The target was a bacterial protein containing a serine aminopeptidase S33 domain, and the sequence used may cover only one domain of it.

Target sequence: MGIVHEVCDQIAPALWVYAEDREQASHKGAVFFYHGLGSAKEQSLKELESLAAHGFLAIGIDNRGHGARRYADFEARFSGENPDFGSELIAAVRATAAELPHLIDAYLAEGWIQPEKLGLVGVSMGGYIAYAAILAEPRLKAVSVILGSPYWRESPAESPAHRPERFFPCALLSQNAGQDQAVPAQFARDFHQALQTYYAQAPERLAYFEYPESGHFMREEDWDLCWQRSISWFENNL

Its site combined a largely helical, hydrophobic patch (Phe78, Phe85, Leu89) with several loop segments: Leu37 and Gly38, Ser79 to Glu81, Gln179 to Ala182, and Gly215 to Phe217. The binder was a nanobody, numbered here sequentially along its chain rather than by an antibody convention.

Starting design: DVQLQASGGGSVQAGGSLRLSCVASQNVSTFIPIGWYRQVPGSQRERVALIYFVYLEYAGSVEGRFTISRDNAKNSIYLQMNNLKPEDSAVYYCRAQHYKAYWGQGTQVTVSS

In silico complex, binder last:
């Protein structure tokens, strides 16, 4: 018996991936996965299967306006020539993060996930979603942010970076690429420095790693280590 | 499936220029990274330049000398290579990364001292 794939469309389009026994996987931990801009839940299948192989219930979500719920005007909306590109991206980030409490409520009501066993990983746009999700959903126990930023240039005062006091006690791992021109590492790096005071009573719940030779599309060996660190984060904190 | 056809290689003296072209069989989304890689015999393929959306990335050894560009109307990407050095000699490949990699056939670049 191997890895199982299952589609669920409650609240948001979801692809579930788990090893054989869904209930057992949910008790180890449910890990929500949010993909990058222009991607979809199916394009993260390697990562979802990796989570499943470690015993987790992996739940790949299509971000707002992506995948099974793709905006009809996606290419125009998310064009470099659209002067509103940045605000459209952040609007989709906010809307996606705001769904999560409702998604978790629905899954809990069905008994599909466990309240103390909720994790989340987000990559790129999904990394922006991951920081926002911590503020929106206090039931998240462990979060891994990959190539994300807690700072929103279009709405600085509303950025997750402006609310550092609201992150503890969530176990937060952030990982960024030092040569990344799409999502500069400085914002997550600086934010983790600001978070240290708030995590003083449990400093092991806060970690930051930076890959100095990688750009936004990381070197293979850096991605492999980044992903291994994310798996270990969930193993240790869920 | 996307098919990629690379061309434009050749021999030049050090300090010279070449322009590589890569034509895709169909339009590829701007969110799909497309780039140029090179390989010297006995070595792994090295990423030289990458374009996705509005962002450009270059290997440090070619930054300032090479320029990647894209013409979506022609389903094409280009690598303008200026101030070529003997160490730039390699087989150059174009690549599009969707959920799997699609590679063009290589085009040889030879830079003589």
């Amino acid at each position: 018996m191997g890895i199982v794939h299952e589609v669920c469309d409650q609240i948001a389009p979801a692809l579930w991936v788990y090893a054989e026994d869904r209930e057992q996987a949910s008790h180890k931990g449910a890990v929500f996965f949010y993909h990058g801009l222009g991607s979809a839940k199916e394009q993260s299948l390697k990562e979802l299967e990796s989570l499943a192989a470690h015993g987790f219930l992996a739940i790949g979500i299509d971000n707002r306006g992506h995948g099974a719920r793709r905006y009809a005007d996606f290419e125009a909306r998310f064009s470099g020539e659209n002067p509103d590109f940045g605000s459209e991206l952040i609007a989709a980030v906010r809307a996606t993060a705001a769904e999560l409490p409702h998604l978790i409520d629905a899954y809990l009501a069905e008994g599909w996930i466990q309240p103390e066993k909720l994790g989340l990983v987000g990559v790129s746009m999904g990394g922006y979603i991951a920081y926002a999700a911590i503020l929106a959903e206090p039931r998240l126990k462990a979060v891994s942010v990959i190539l994300g930023s807690p700072y929103w240039r279009e709405s600085p005062a509303e950025s997750p970076a402006h609310r550092p006091e609201r992150f503890f006690p969530c176990a937060l791992l952030s990982q960024n690429a030092g040569q990344d021109q799409a999502v500069p590492a400085q914002f997550a790096r600086d934010f983790h420095q600001a978070l240290q005071t708030y995590y003083a009573q449990a400093p092991e719940r806060l970690a930051y790693f930076e890959y100095p030779e990688s750009g936004h599309f990381m070197r293979e060996e850096d991605w492999d280590l980044c992903w291994q660190r994310s798996i270990s984060w969930f193993e240790n904190n869920l | 499936d996307v098919q990629l056809q690379a061309s434009g290689g050749g021999s030049v003296q050090a300090g010279g220029s070449l322009r590589l072209s890569c034509v895709a069989s169909q339009n590829v989304s701007t969110f799909i990274p497309i780039g140029w890689y090179r390989q010297v015999p006995g070595s792994q393929r090295e990423r030289v330049a990458l374009i996705y959306f509005v962002y450009l990335e270059y290997a440090g050894s070619v930054e300032g000398r090479f320029t990647i560009s894209r013409d979506n109307a022609k389903n094409s990407i280009y690598l303008q290579m200026n101030n070529l050095k003997p160490e730039d000699s390699a087989v150059y490949y174009c690549r599009a990364q969707h959920y799997k990699a699609y590679w063009g056939q290589g085009t040889q670049v030879t830079v003589s001292s």

All structures were computed, and every change in binding reflects a model's assessment of the variant's interface, not a measurement. Each trial modified the best design so far, called the reference, and was compared with it.

## Trial 1: Positions 52 and 56

Tyr52 to His and Leu56 to Ile, both in the binder's CDR2, were together predicted to destabilize the complex. Tyr52 had rested against the target's His216 and Phe217, while Leu56 only grazed Gln181. The variant could not be placed reliably. A smaller, more polar ring may have suited those aromatic partners less well, but the two effects could not be separated. The starting design remained the reference.

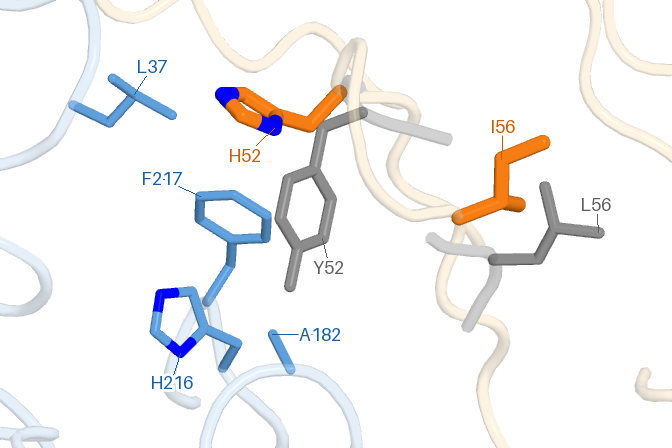
Tyr52 to His and Leu56 to Ile, with old side chains in gray, new ones in orange, and the target's Leu37, Ala182, His216 and Phe217 in blue. The close-ups each come from a single predicted structure, whose polar contacts are dashed; the discussion ignores those that don't recur across predictions.

## Trial 2: Position 98

With His98 to Lys in CDR3, the modelled interface improved greatly, and this variant became the reference. His98 had only brushed the target's Gln43, and lysine found no lasting partner. The nanobody shifted, however: its Phe31 left the target's Leu37, Gly38 and Phe78, its Ile32 settled against Gly38 and Phe217, and its framework Arg47 formed a hydrogen bond to Gln179. The benefit probably came through this repositioning, though the contacts did not show why lysine caused it.

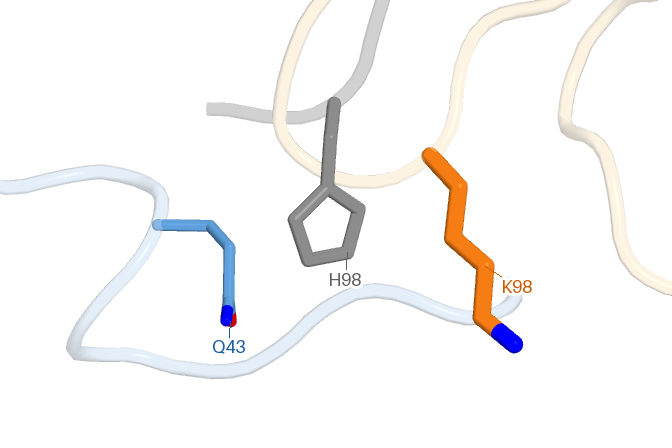
His98 to Lys, shown with the target's Gln43.

## Trial 3: Position 30

Thr30 to Asn in CDR1 was predicted to be severely damaging and was discarded. Thr30 had no persistent contact with the target, yet the model lost any dependable placement of the binder once it was replaced. The contacts did not explain this. One possibility is that threonine helped shape the loop carrying Ile32 and Pro33.

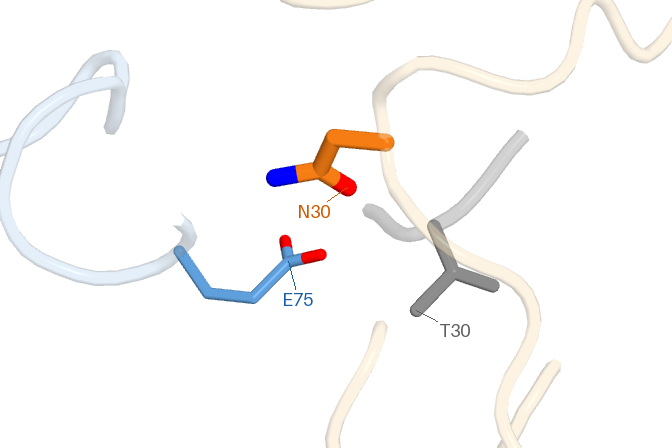
Thr30 to Asn, shown with the target's Glu75.

## Trial 4: Positions 55 and 58

Tyr55 to Leu with Tyr58 to Phe, both in CDR2, gave a far poorer predicted binder, which was not kept. Tyr55 had lain against the target's Phe85 and Ala182, and Tyr58 had hydrogen-bonded to Gln181 through its backbone. No well-defined complex emerged. Since phenylalanine retains that backbone, the loss of the ring at 55 was the likelier cause, although this trial alone could not establish it.

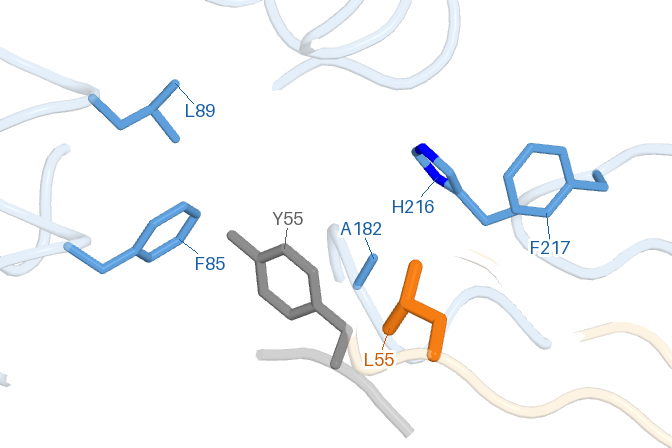
Tyr55 to Leu, shown with the target's Phe85, Leu89, Ala182, His216 and Phe217.

## Trial 5: Position 33

Pro33 to Val in CDR1 was predicted to be tolerated, with no clear gain, so proline stayed. Valine, similarly compact and nonpolar, took over proline's contact with the target's Phe217. Elsewhere, the binder's Ile32 lost touch with Phe217 and its Tyr52 gained a hydrogen bond to the target's Ser124, changes that may have offset each other.

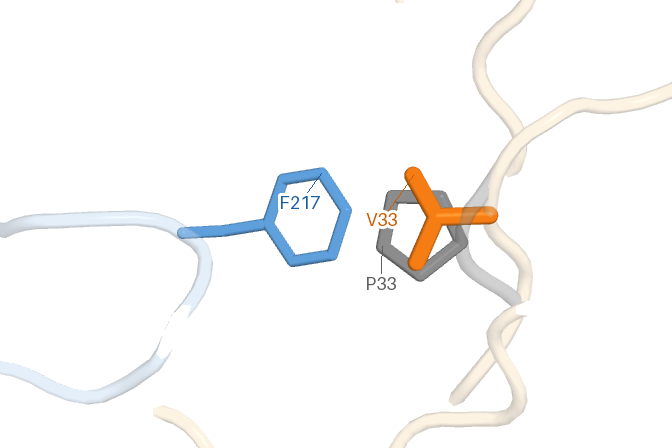
Pro33 to Val, shown with the target's Phe217.

## Trial 6: Position 33

Pro33 to Ile was expected to hurt binding and was dropped. Isoleucine still met the target's Phe217, and the binder's Phe53 gained a contact with Phe74, but Ile32 parted from Phe217 and Tyr52 from Ala182. Given the result with valine, the extra bulk may have nudged neighbouring binder residues out of place.

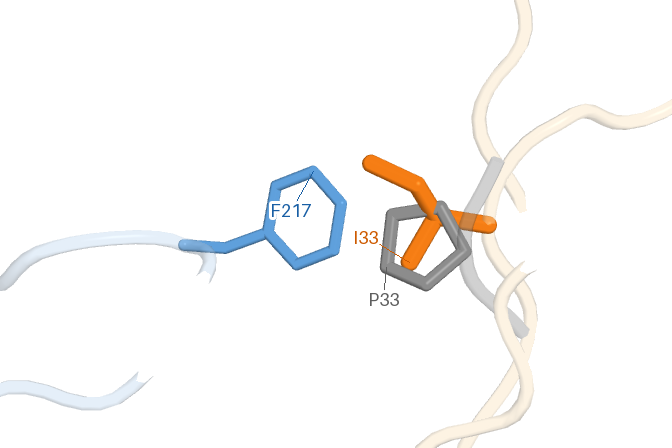
Pro33 to Ile, shown with the target's Phe217.

## Trial 7: Position 58

Tyr58 to Leu left predicted binding essentially unchanged and was not adopted. Leucine made the same backbone hydrogen bond to the target's Gln181. This CDR2 position therefore appeared to contribute through its main chain, with little need for an aromatic ring.

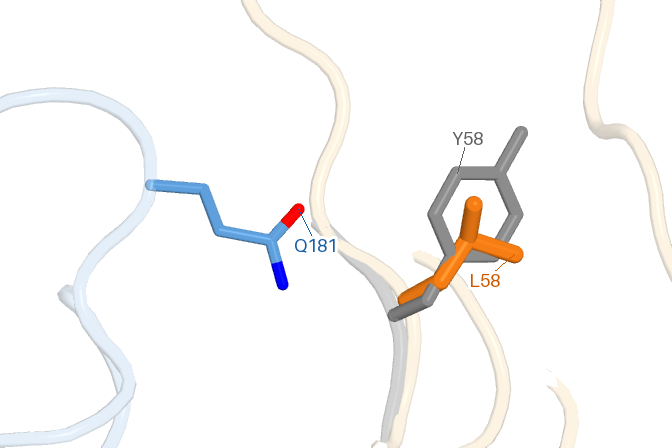
Tyr58 to Leu, shown with the target's Gln181.

## Trial 8: Position 52

Tyr52 to Pro was predicted to destabilize the complex severely, and the reference stood. Tyrosine had by now been nestled against the target's Ala182, His216 and Phe217, whereas the proline variant had no trustworthy binding arrangement. Proline removes both the aromatic ring and the backbone NH, so it could have disrupted the packing, the shape of CDR2, or both.

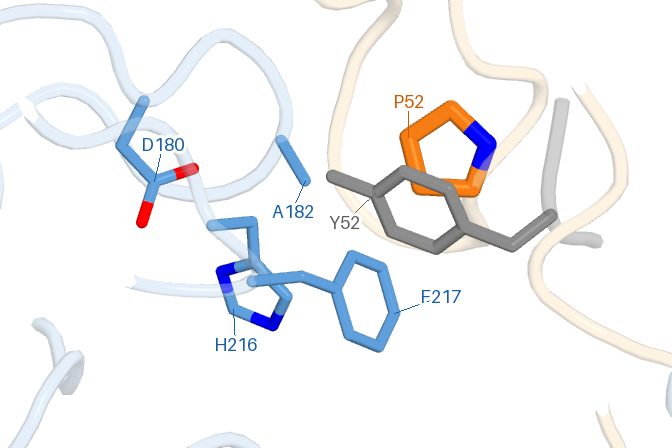
Tyr52 to Pro, with the variant laid onto the earlier design's pose beside the target's Asp180, Ala182, His216 and Phe217.

## Trial 9: Position 52

Tyr52 to Leu produced a much poorer predicted binder and was set aside. The model could no longer settle on how the proteins met. Leucine is hydrophobic and lacks proline's backbone constraint, which suggested that the target's Ala182, His216 and Phe217 called for a broad, flat ring beyond mere nonpolar bulk.

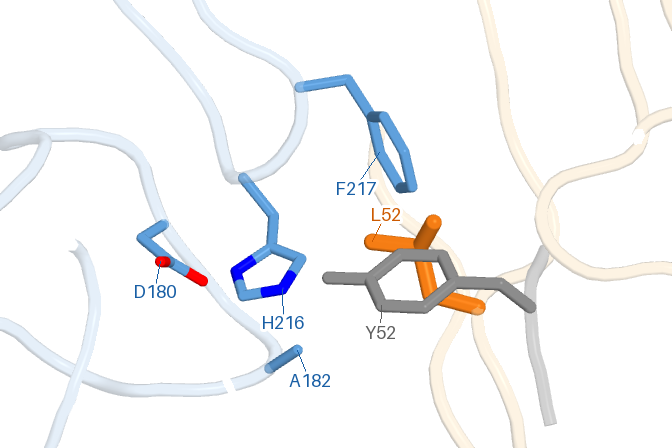
Tyr52 to Leu, shown with the target's Asp180, Ala182, His216 and Phe217.

## Trial 10: Position 52

Tyr52 to Phe was predicted to be advantageous and was carried into the new reference. Phenylalanine preserved the contacts with the target's Ala182, His216 and Phe217, while the binder's Ile32 drew away from Gly38 and Phe217. No added contact accounted for the gain. Plausibly the ring supplied the packing, and removing the hydroxyl avoided the cost of burying a polar group.

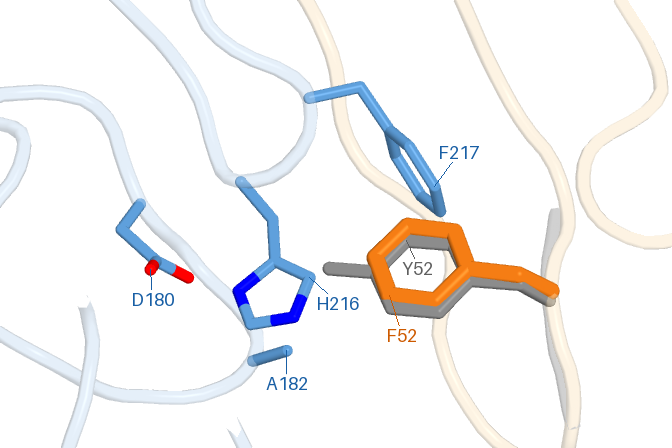
Tyr52 to Phe, shown with the target's Asp180, Ala182, His216 and Phe217.

## Trial 11: Positions 55 and 99

Tyr55 to Phe in CDR2 and Tyr99 to Ser in CDR3 were jointly predicted to be neutral, and the pair was not taken forward. Phe55 maintained the contacts with the target's Phe85 and Ala182, while Ser99 gave up tyrosine's contact with Gln43. On the target's Phe217, the binder's Ile32 returned and its Leu50 withdrew. The hydroxyl at 55 seemed dispensable, though opposing effects of the two substitutions could not be excluded.

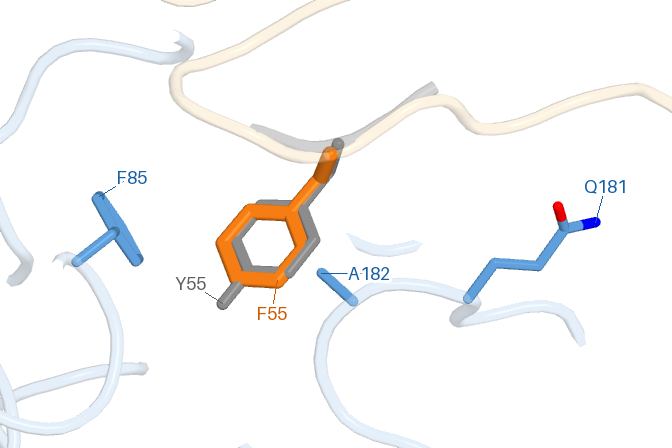
Tyr55 to Phe, shown with the target's Phe85, Gln181 and Ala182.

## Trial 12: Position 57

The modelled interface deteriorated with Glu57 to Gln in CDR2, so glutamate was retained. Despite lying near the target's negatively charged Asp180, Glu57 had hydrogen-bonded to the backbones of Gln181 and His216 and pressed against Gln181 and Gly215. Glutamine instead bonded to the backbones of His216 and Phe217 and leaned on Gly215 and Phe217. The binder's Arg47 also switched from Gln179 to Phe217, and its Tyr58 lost the bond to Gln181. Glutamate's hold on both target loops apparently mattered more than relief of the charge repulsion.

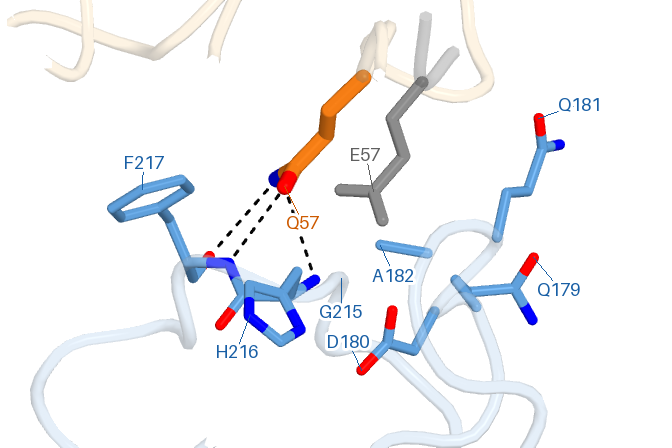
Glu57 to Gln, shown with the target's Gln179 to Ala182 and Gly215 to Phe217.

## Trial 13: Positions 33 and 57

Combining Pro33 to Val with Glu57 to Gln was predicted to be highly damaging, and the variant was rejected. Pro33 had touched the target's Phe217 and Glu57 had linked Gln181 and His216, but no credible docked arrangement remained. Valine had been tolerated on an earlier reference, and glutamine alone had cost less. Disturbing two contacts with the same target loop may have compounded the effect.

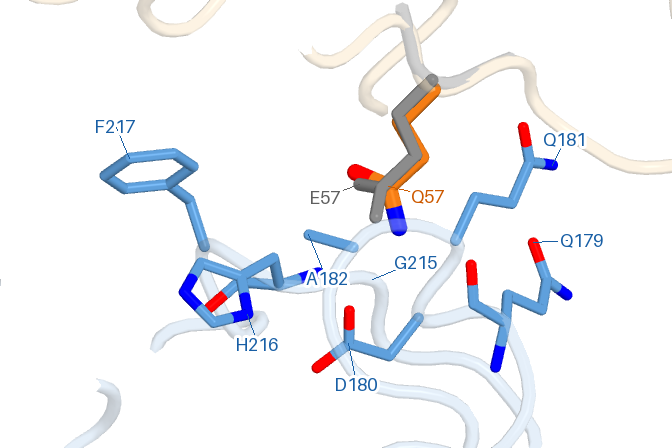
Glu57 to Gln, with the variant laid onto the earlier design's pose beside the target's Gln179 to Ala182 and Gly215 to Phe217.

## Trial 14: Position 55

Tyr55 to Leu, now on its own, was expected to hurt binding badly and was not retained. Where tyrosine had spanned the target's Phe85 and Ala182, leucine left the binder's placement uncertain. This substitution could thus have sufficed to explain trial 4. Since phenylalanine had preserved those contacts, the aromatic ring was probably the essential feature.

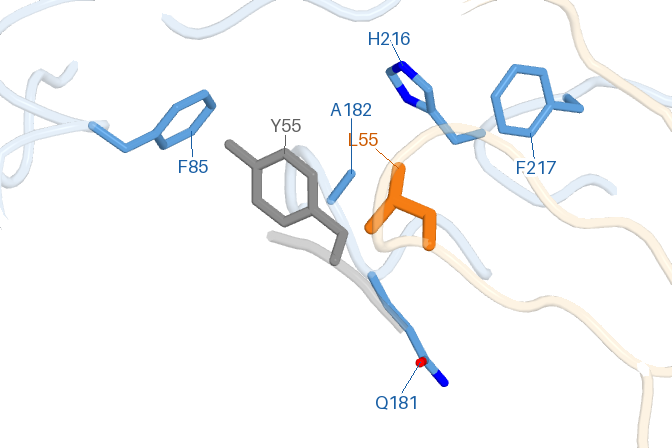
Tyr55 to Leu, shown with the target's Phe85, Gln181, Ala182, His216 and Phe217.

## Trial 15: Positions 56 and 99

Leu56 to Thr in CDR2 with Tyr99 to Ser in CDR3 was predicted to stabilize the complex, and the variant became the reference. Threonine, like leucine, only skimmed the target's Gln181, and serine again relinquished Gln43. The binder's Ile32 regained Gly38 and Phe217, while its Arg47 lost the bond to Gln179. Smaller, polar side chains may have suited these peripheral positions, but neither substitution was tested alone, so the credit belonged to the pair.

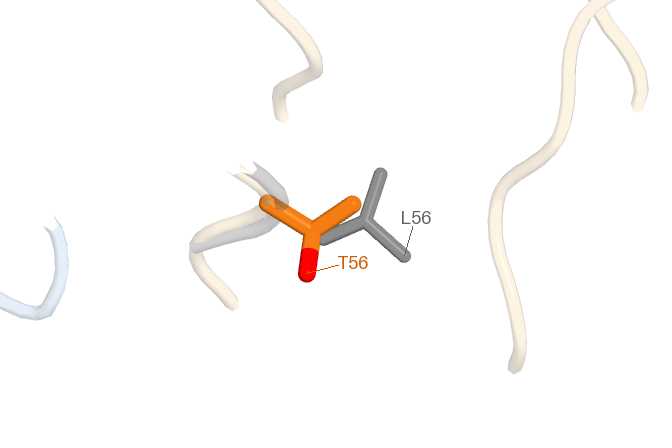
Leu56 to Thr, with no target residue close enough to be drawn.

## The resulting design

The best design overall came from trial 15 and carried Tyr52 to Phe, Leu56 to Thr, His98 to Lys and Tyr99 to Ser. It was a far better predicted binder than the starting design, and its interface was modelled with confidence.

Final design: DVQLQASGGGSVQAGGSLRLSCVASQNVSTFIPIGWYRQVPGSQRERVALIFFVYTEYAGSVEGRFTISRDNAKNSIYLQMNNLKPEDSAVYYCRAQKSKAYWGQGTQVTVSS

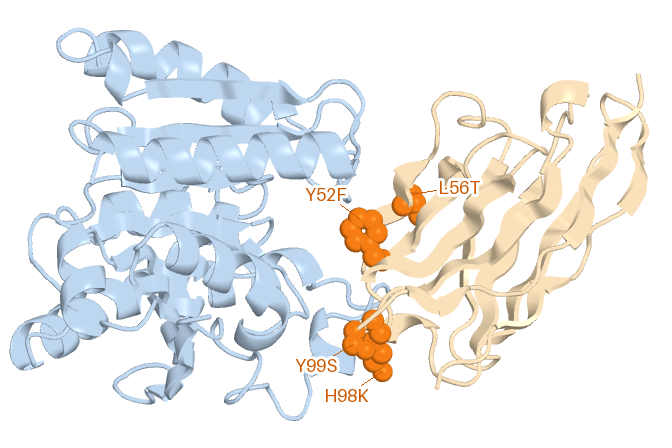
The whole final complex, with the target in pale blue, the binder in pale orange, and side chains that differ from the start as orange spheres.

## What the target wants

The predictions favored an interface carried mainly by the binder's CDR2. They called for an aromatic ring at 52, preferably phenylalanine, against the target's Ala182, His216 and Phe217, and another at 55 against Phe85 and Ala182. Glutamate was preferred at 57, bonding to the backbones of Gln181 and His216, while 58 contributed through its main chain and accepted leucine. In CDR1, a compact proline or valine at 33 suited the target's Phe217, which Ile32 also touched.

Other final contacts were never tested by substitution: the binder's Phe53 on the target's Leu37, Phe78 and Phe85, its Val54 on Gly80 and Phe85, and its framework Asn72 hydrogen-bonded to Glu81. At the margins, the predictions favored lysine at 98, and threonine at 56 together with serine at 99, probably for indirect reasons.

The substitutions they argued against were leucine at 52 or 55, proline at 52, histidine at 52 paired with isoleucine at 56, isoleucine at 33, glutamine at 57 (especially alongside valine at 33), and asparagine at 30, even though that last position had no steady contact with the target.